# Editing an Antibody Fv Against Ribosomal Protein uL29

The target was uL29, a protein of the large ribosomal subunit, from Bacteroidota. Its binding site was mostly helical, mixing charged side chains with an exposed hydrophobic patch.

Target sequence: MKNSEIQALSESEIIERIAAEQEKLTKLRFAHAISPIENPNRISETRKLIARLKTFLTAKQLAK

Starting antibody Fv: VH: QVQLVQSGAEVKKPGSSVKVSCKASGGSLSKYTVSWVRQAPGQGLEYLGEVDVRYGTANYNKKFKGRVTITADKSTSTAYMELSSLRSEDTAVYYCAREGDYTSGDGGPMAYWGQGTMVTVSS VL: DVVMTQSPLSLPVTLGQPASISCRSSQSFVSPEGILYINWFQQRPGQSPRRLIYKGSNRASGVPDRFSGSGSGTDFTLKISRVEAEDVGVYYCMQDLVLPYTFGQGTKLEIK

Predicted complex (target, then binder):
Amino acid sequence: MKNSEIQALSESEIIERIAAEQEKLTKLRFAHAISPIENPNRISETRKLIARLKTFLTAKQLAK
Amino acid sequence: QVQLVQSGAEVKKPGSSVKVSCKASGGSLSKYTVSWVRQAPGQGLEYLGEVDVRYGTANYNKKFKGRVTITADKSTSTAYMELSSLRSEDTAVYYCAREGDYTSGDGGPMAYWGQGTMVTVSS
Amino acid sequence: DVVMTQSPLSLPVTLGQPASISCRSSQSFVSPEGILYINWFQQRPGQSPRRLIYKGSNRASGVPDRFSGSGSGTDFTLKISRVEAEDVGVYYCMQDLVLPYTFGQGTKLEIK
Repeated sequence: MKNSEIQALSESEIIERIAAEQEKLTKLRFAHAISPIENPNRISETRKLIARLKTFLTAKQLAK
Repeated sequence: QVQLVQSGAEVKKPGSSVKVSCKASGGSLSKYTVSWVRQAPGQGLEYLGEVDVRYGTANYNKKFKGRVTITADKSTSTAYMELSSLRSEDTAVYYCAREGDYTSGDGGPMAYWGQGTMVTVSS
Repeated sequence: DVVMTQSPLSLPVTLGQPASISCRSSQSFVSPEGILYINWFQQRPGQSPRRLIYKGSNRASGVPDRFSGSGSGTDFTLKISRVEAEDVGVYYCMQDLVLPYTFGQGTKLEIK
């Protein structure tokens, strides 16, 4: 997901997206611990996206 | 509420391919995983694979040995499943299903289902 | 692949009585955080599957509270407190932790 796409999201949409990505990350970590994933980059990509979403969320909250 | 509308029934010969479409309305596919599941007549449900539309990455049930390809087009909110080298045992109803929304309490896989697409493989 | 075994495969029930469907997995689907990666689906005759339960015990939107899910370790249960005529159909459990996702064989619920 590109930064321009995140910037177009509303505050509530960003909050929803963070919740979804955090649940996916929890699942990926547990699944990997039991049975390694063929695409291990999904864990790293998901973690990085969460960090970017939180940065944009903070920016929108401060602009209020 | 998101609705998934699938393409119409298909009759195919052995050895050919079929491509089933799954279009979202009243919602989007762009940030969700879309799964494909089939059901042979009188049988249970069988997972084919999925595409994470956000990343464009797919995972497949290895039982199909590379015969299945699952893709998505964000701009049209449409997912596709293509099954090649068709056999008579591939005769089934094919369903698409979208992941739910985690903040609304409907999170997790296969929250919304398409109406199904009958694919009949006969000589 | 993870094997999901349902019992019973056929479940005749008297209207208004409780019903219970079991699903056993070949491996655990309970995370250290206590999350159950087990889902339950209902397929009424002639219809697409409908998600009833996700994360082991969470009812999907619009699902009546007479449906409940529970479980631990490798043993999971779907309960219907009072069976109604509209509950006729086939019920499937599914694990969504390890790819490929796998379903149980289905349990056909019928009214006696």

All structures and binding outcomes here were computed, not measured. Residues are numbered sequentially along each chain.

In the starting model, the light chain covered target Lys27, Phe30 and Ala31, while the heavy chain faced the charged stretch from Glu16 to Lys24. Each variant was built from and compared with the reference, the best design so far.

## 1. Heavy-chain Y32N and light-chain Y37D

Heavy-chain Tyr32 had no stable target contact, whereas light-chain Tyr37 lay against target Lys27 and Phe30. With Y32N/Y37D, predicted affinity fell.

No reliable complex could be modelled. A charge beside target Phe30 may have been a poor substitute for a ring, though either edit could have been responsible.

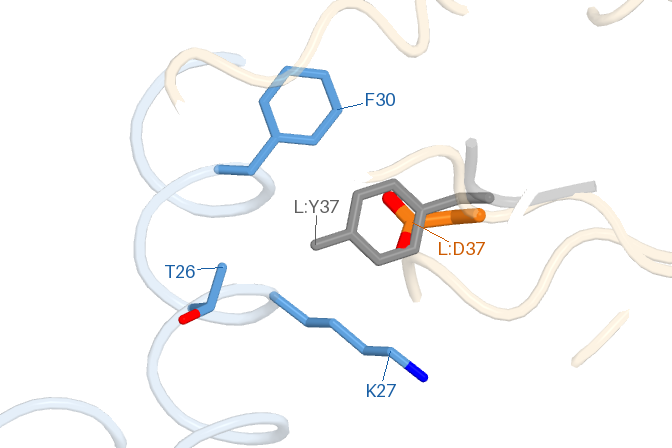
Light-chain Y37D is shown with the old side chain in gray, the new one in orange, and target Thr26, Lys27 and Phe30 in blue. The close-ups each come from a single predicted structure, whose polar contacts are dashed; some don't hold up in repeat predictions, and the text doesn't count them.

## 2. Heavy-chain T103R and light-chain Y37S

Heavy-chain Thr103 touched target Glu16, and light-chain Tyr37 met target Lys27 and Phe30. Applied to the reference, T103R/Y37S was predicted to be detrimental to binding.

The binding geometry was again uncertain. Both variants so far had removed the light-chain Tyr37 ring, making its loss a plausible cause.

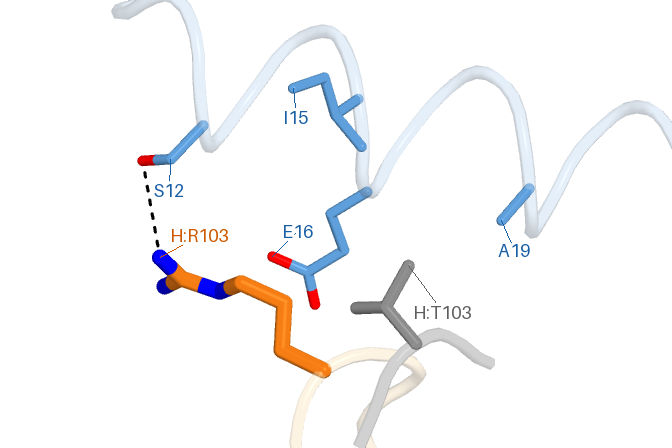
Heavy-chain T103R is shown with target Ser12, Ile15, Glu16 and Ala19.

## 3. Heavy-chain Y55E and light-chain Q27Y

Heavy-chain Tyr55 rested on target Glu45, and light-chain Gln27 grazed target Ile34. The computed effect of Y55E/Q27Y on binding was about neutral, and neither edit was kept.

The new tyrosine settled against target Ile34, while the new glutamate sat near target Glu21. Added packing and charge repulsion may have cancelled out.

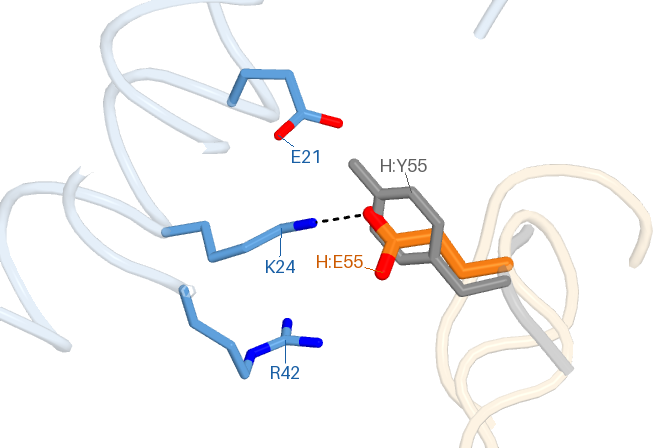
Heavy-chain Y55E is shown with target Glu21, Lys24 and Arg42, the old binder overlaid on the new pose.

## 4. Heavy-chain Y102W and light-chain L97D

Heavy-chain Tyr102 contacted target Ala20 and Glu23, and light-chain Leu97 covered target Phe30 and Ala31. With Y102W/L97D, the binder was predicted to hold the target far less firmly.

No dependable pose emerged. Tryptophan may have crowded the helix, or aspartate may have been costly to bury against the hydrophobic patch.

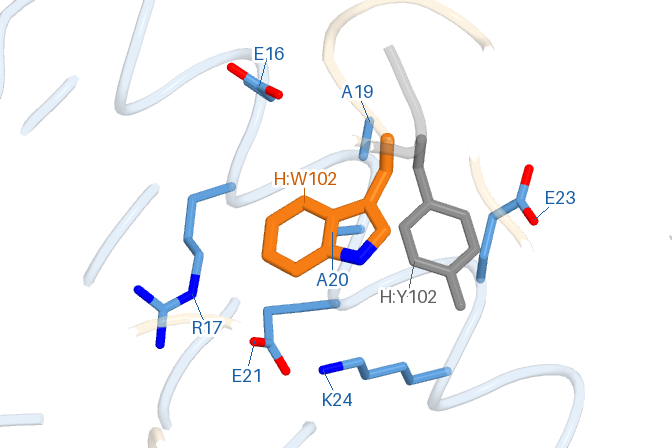
Heavy-chain Y102W, overlaid on the reference pose, is shown with target residues including Ala19, Ala20 and Glu23.

## 5. Light-chain P32V/L97Y

Light-chain Pro32 and Leu97 both leaned on target Phe30, and the leucine also reached Ala31. When the binder was modified through P32V/L97Y, its predicted affinity fell sharply.

The new contacts could not be established. Since neither edit added a charge, this patch probably demanded a particular shape as well as nonpolar chemistry.

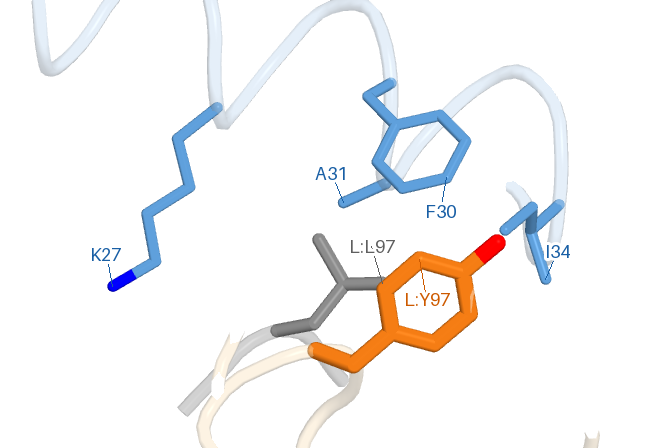
Light-chain L97Y, overlaid on the reference pose, is shown with target Lys27, Phe30, Ala31 and Ile34.

## 6. Heavy-chain R54L

Heavy-chain Arg54 formed a salt bridge with target Glu21, but also lay against target Arg17 and near Lys24, both positive like itself. R54L was predicted to benefit binding, and this variant became the reference.

Leu54 touched target Met1. Elsewhere, heavy-chain Lys31 reached target Glu13 and heavy-chain Tyr55 reached target Leu49, although heavy-chain Asp52 drew near the like-charged target Glu21. Relief of repulsion and new packing probably outweighed the lost bridge, a reminder to judge a charge by all its neighbours.

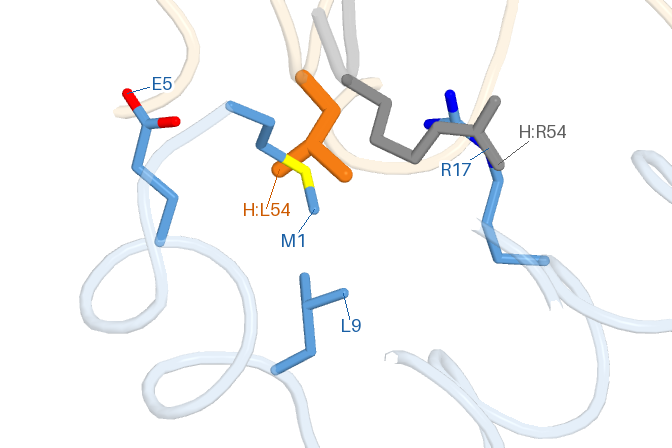
Heavy-chain R54L is shown with target Met1, Glu5, Leu9 and Arg17, the old binder overlaid on the new pose.

## 7. Light-chain K55H

Light-chain Lys55 made a salt bridge with target Glu23. The modelled effect of K55H on binding was detrimental, so lysine stayed.

The variant could not be placed reliably on the target. Histidine, shorter and mostly uncharged at neutral pH, was unlikely to sustain the bridge.

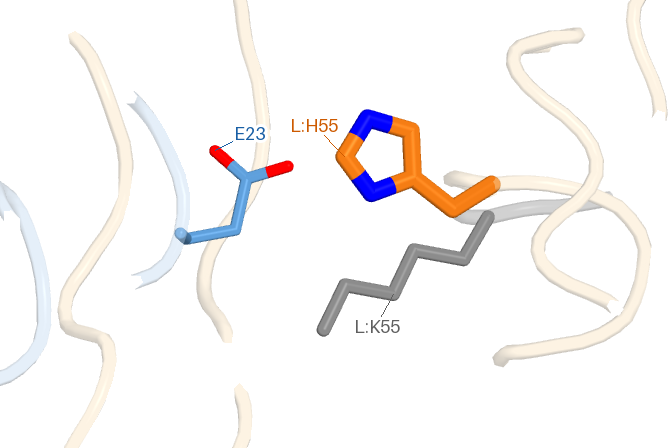
Light-chain K55H is shown with target Glu23.

## 8. Heavy-chain K31V/D101E

Heavy-chain Lys31 touched target Glu13, and heavy-chain Asp101 sat near the negative charge of target Glu16. With K31V/D101E, the binder was predicted to hold the target far more firmly, and both edits entered the reference.

Val31 nestled among target Leu9, Glu13 and Arg17, with a backbone hydrogen bond to the arginine, while Glu101 only skimmed target Glu16. Heavy-chain Ser30 and Tyr32 gained hydrogen bonds to target Glu13 and Glu16, respectively, and heavy-chain Leu54 reached target Leu9. Compact valine may have seated its loop more closely, but eased repulsion at position 101 could also have contributed.

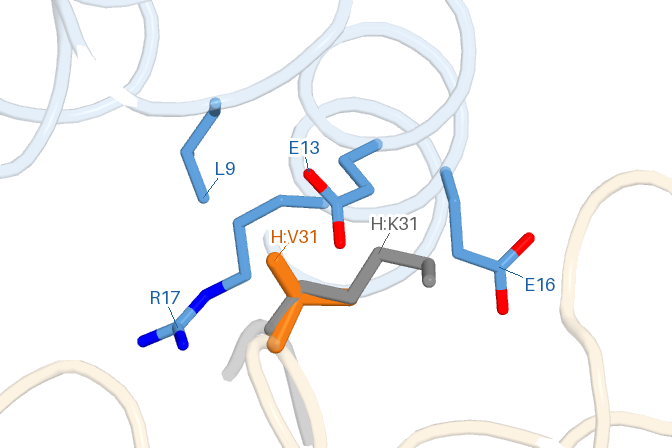
Heavy-chain K31V is shown with target Leu9, Glu13, Glu16 and Arg17.

## 9. Heavy-chain T33D/Y55F

Heavy-chain Thr33 had no lasting target contact, while heavy-chain Tyr55 met target Met1 and Leu49. Through T33D/Y55F, predicted affinity rose, and the pair was carried forward.

Asp33 formed a salt bridge with target Lys24, and Phe55 fitted against target Lys2, Glu5, Ile6 and Leu49. Heavy-chain Leu54 traded target Met1 for Glu5. The gain could have come from the new charge pair, from easier burial of a ring without a hydroxyl, or both.

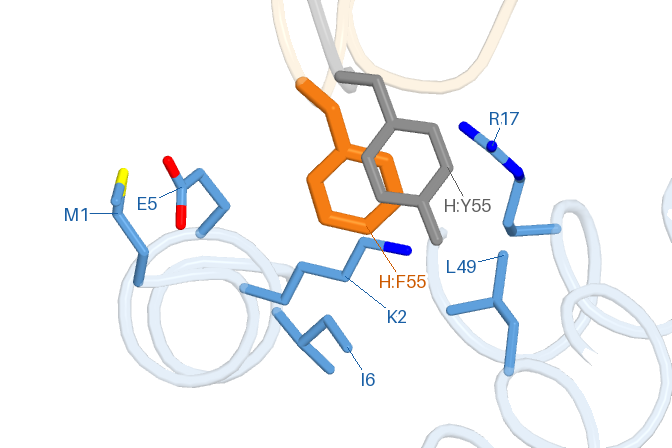
Heavy-chain Y55F is shown with target Met1, Lys2, Glu5, Ile6, Arg17 and Leu49.

## 10. Heavy-chain D52L

In this reference, heavy-chain Asp52 formed a salt bridge with target Arg17. D52L was predicted to impair binding and was dropped.

Leucine found no consistent partner, and heavy-chain Val31, Leu54 and Phe55 each lost some packing. Heavy-chain Glu99 took up a bridge to target Arg17, but this and other new contacts apparently did not compensate.

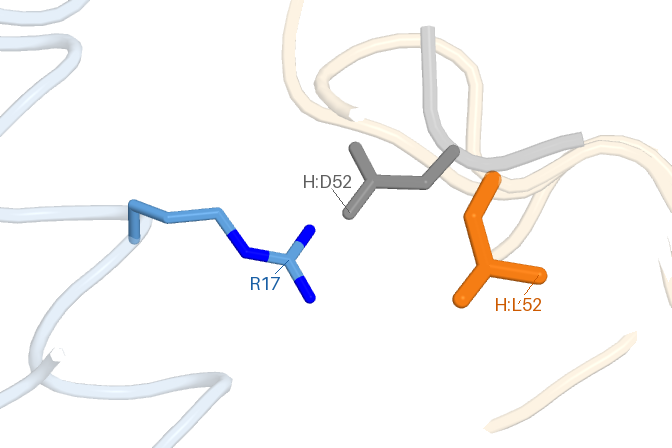
Heavy-chain D52L is shown with target Arg17.

## 11. Heavy-chain F55S/E101S

Heavy-chain Phe55 lay against target Lys2, Glu5, Ile6 and Leu49, while heavy-chain Glu101 brushed target Glu16. The computed effect of F55S/E101S on binding was unfavorable, leaving the reference unchanged.

Ser101 hydrogen-bonded to target Glu16, but Ser55 scarcely reached target Met1 and Glu5, and heavy-chain Val31 lost its backbone bond to target Arg17. Losing the ring's packing probably cost more than the new bond returned.

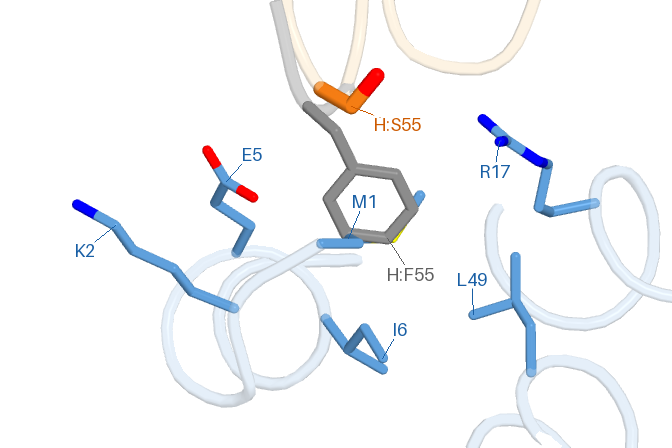
Heavy-chain F55S is shown with target Met1, Lys2, Glu5, Ile6, Arg17 and Leu49.

## 12. Light-chain Y37F

Light-chain Tyr37 still rested on target Lys27 and Phe30. With Y37F, the binder was expected to hold the target about as firmly, and tyrosine was retained.

Phenylalanine kept these contacts, although light-chain Leu97 lost touch with target Lys27. Read alongside variants 1 and 2, this suggested that the ring mattered more than its hydroxyl.

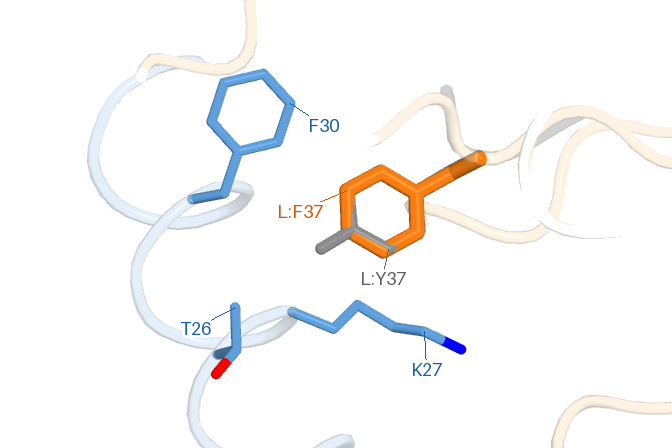
Light-chain Y37F is shown with target Thr26, Lys27 and Phe30.

## 13. Heavy-chain T103R

Heavy-chain Thr103 now touched target Ile15 and made backbone and side-chain hydrogen bonds with target Glu16. With T103R alone, predicted affinity held roughly steady, and the edit was not adopted.

Arginine kept the Ile15 contact and the backbone bond, exchanging the other bond for packing against Glu16. This tolerance pointed to light-chain Y37S as the likelier liability in variant 2, although the reference had since changed.

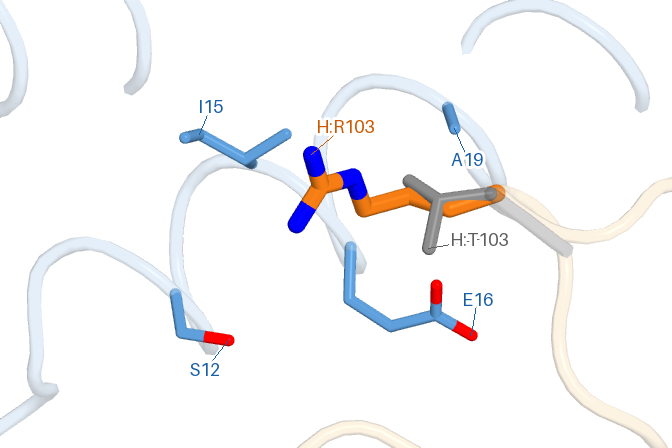
Heavy-chain T103R is shown beside target Ser12, Ile15, Glu16 and Ala19.

## 14. Light-chain S28I

Light-chain Ser28 made only glancing contact with target Phe30 and Ile34. Applied to the reference, S28I was predicted to be about neutral for binding, so serine stayed.

Isoleucine met the same residues just as lightly. The position was probably too peripheral for added hydrophobic bulk to help.

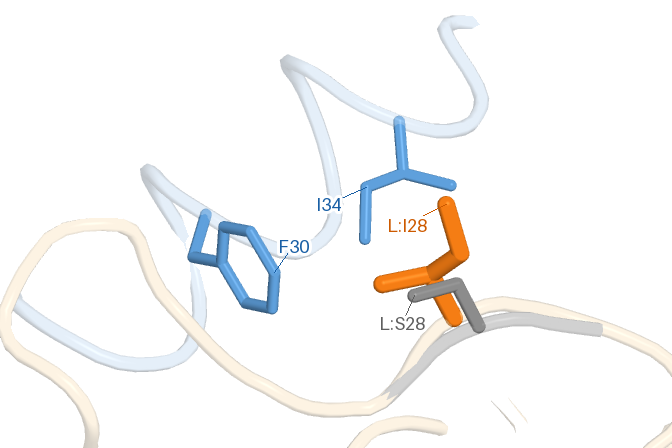
Light-chain S28I is shown with target Phe30 and Ile34.

## 15. Heavy-chain V31W and light-chain S28Y

Heavy-chain Val31 sat among target Leu9, Glu13, Glu16 and Arg17, while light-chain Ser28 skirted target Phe30 and Ile34. The modelled effect of V31W/S28Y on binding was strongly detrimental, and the pair was discarded.

Trp31 kept only target Glu13 and Glu16. Heavy-chain Ser30 lost its bond to target Glu13 and heavy-chain Leu54 left target Arg17, though heavy-chain Lys74 gained a salt bridge to target Glu5. Since light-chain Tyr28 remained marginal, an oversized tryptophan was the likelier cause.

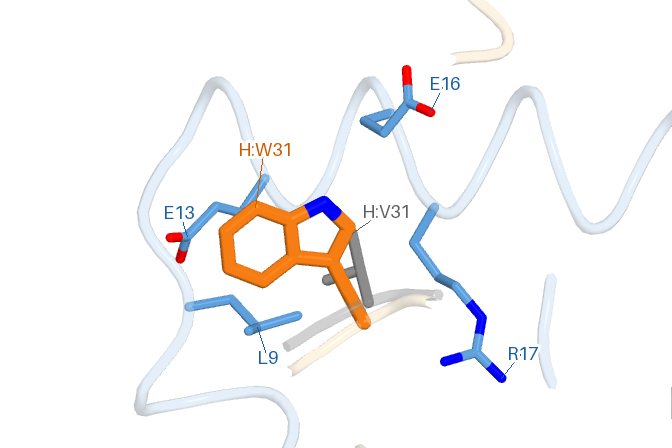
Heavy-chain V31W is shown with target Leu9, Glu13, Glu16 and Arg17.

## 16. Heavy-chain F55Y and light-chain V98T

Heavy-chain Phe55 contacted target Lys2, Glu5, Ile6 and Leu49, and light-chain Val98 grazed target Glu38. With F55Y/V98T, the binder was predicted to hold the target less firmly, and neither edit was kept.

Tyr55 returned to target Met1 and Leu49, while Thr98 made no persistent contact. This fitted the idea that a hydroxyl kept the ring away from target Ile6, although the light-chain edit may have shared the cost.

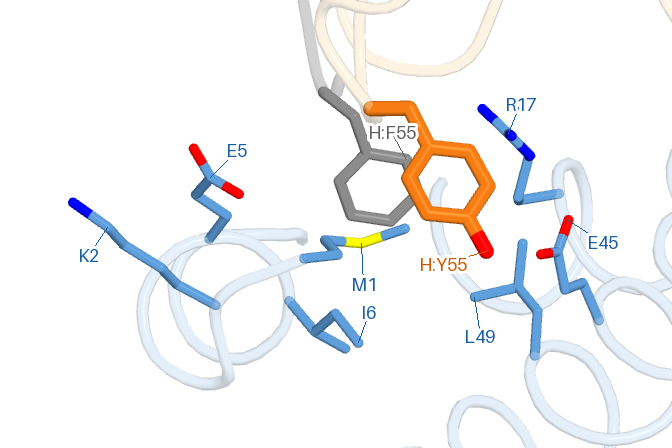
Heavy-chain F55Y is shown with target residues including Met1, Lys2, Glu5, Ile6 and Leu49.

## The final design and what the target favored

The best design was variant 9, predicted to bind far better than the start. It carried heavy-chain K31V/T33D/R54L/Y55F/D101E and an unchanged light chain.

Final sequence: VH: QVQLVQSGAEVKKPGSSVKVSCKASGGSLSVYDVSWVRQAPGQGLEYLGEVDVLFGTANYNKKFKGRVTITADKSTSTAYMELSSLRSEDTAVYYCAREGEYTSGDGGPMAYWGQGTMVTVSS VL: DVVMTQSPLSLPVTLGQPASISCRSSQSFVSPEGILYINWFQQRPGQSPRRLIYKGSNRASGVPDRFSGSGSGTDFTLKISRVEAEDVGVYYCMQDLVLPYTFGQGTKLEIK

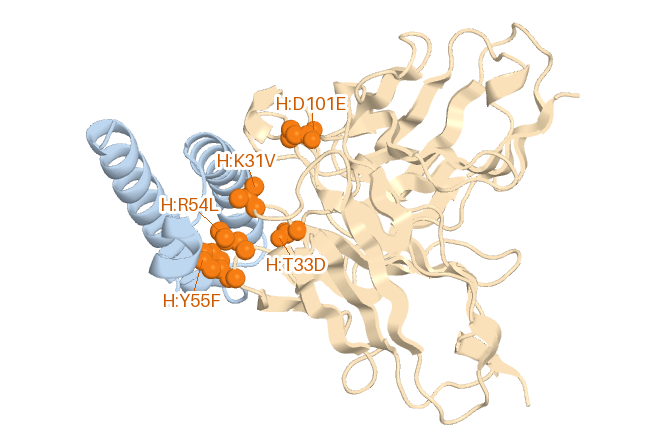
The final complex is shown with the target in pale blue, the binder in pale orange, and side chains that differ from the start as orange spheres.

On the heavy chain, the predictions favored nonpolar side chains facing the target's N-terminal region: compact Val31, Leu54 and Phe55. They also favored acids paired with target bases, Asp52 with Arg17, and Asp33 and Glu99 with Lys24. Heavy-chain Ser30, Tyr32, Tyr102 and Thr103 supplied hydrogen bonds to target Glu13 or Glu16. Of the retained edits, only R54L was tested alone.

On the light chain, the predictions favored keeping Pro32, Leu97 and an aromatic ring at position 37 around target Phe30. Light-chain Lys55 was best left paired with target Glu23, and light-chain Asp96, never varied, bridged to target Lys27.

The models argued against arginine at heavy-chain position 54 and against removing the charge of heavy-chain Asp52 or light-chain Lys55. Less certainly, because the edits came in pairs, they disfavored tryptophan at heavy-chain positions 31 and 102, serine or tyrosine in place of heavy-chain Phe55, and charging or reshaping the light-chain surface that covered target Phe30.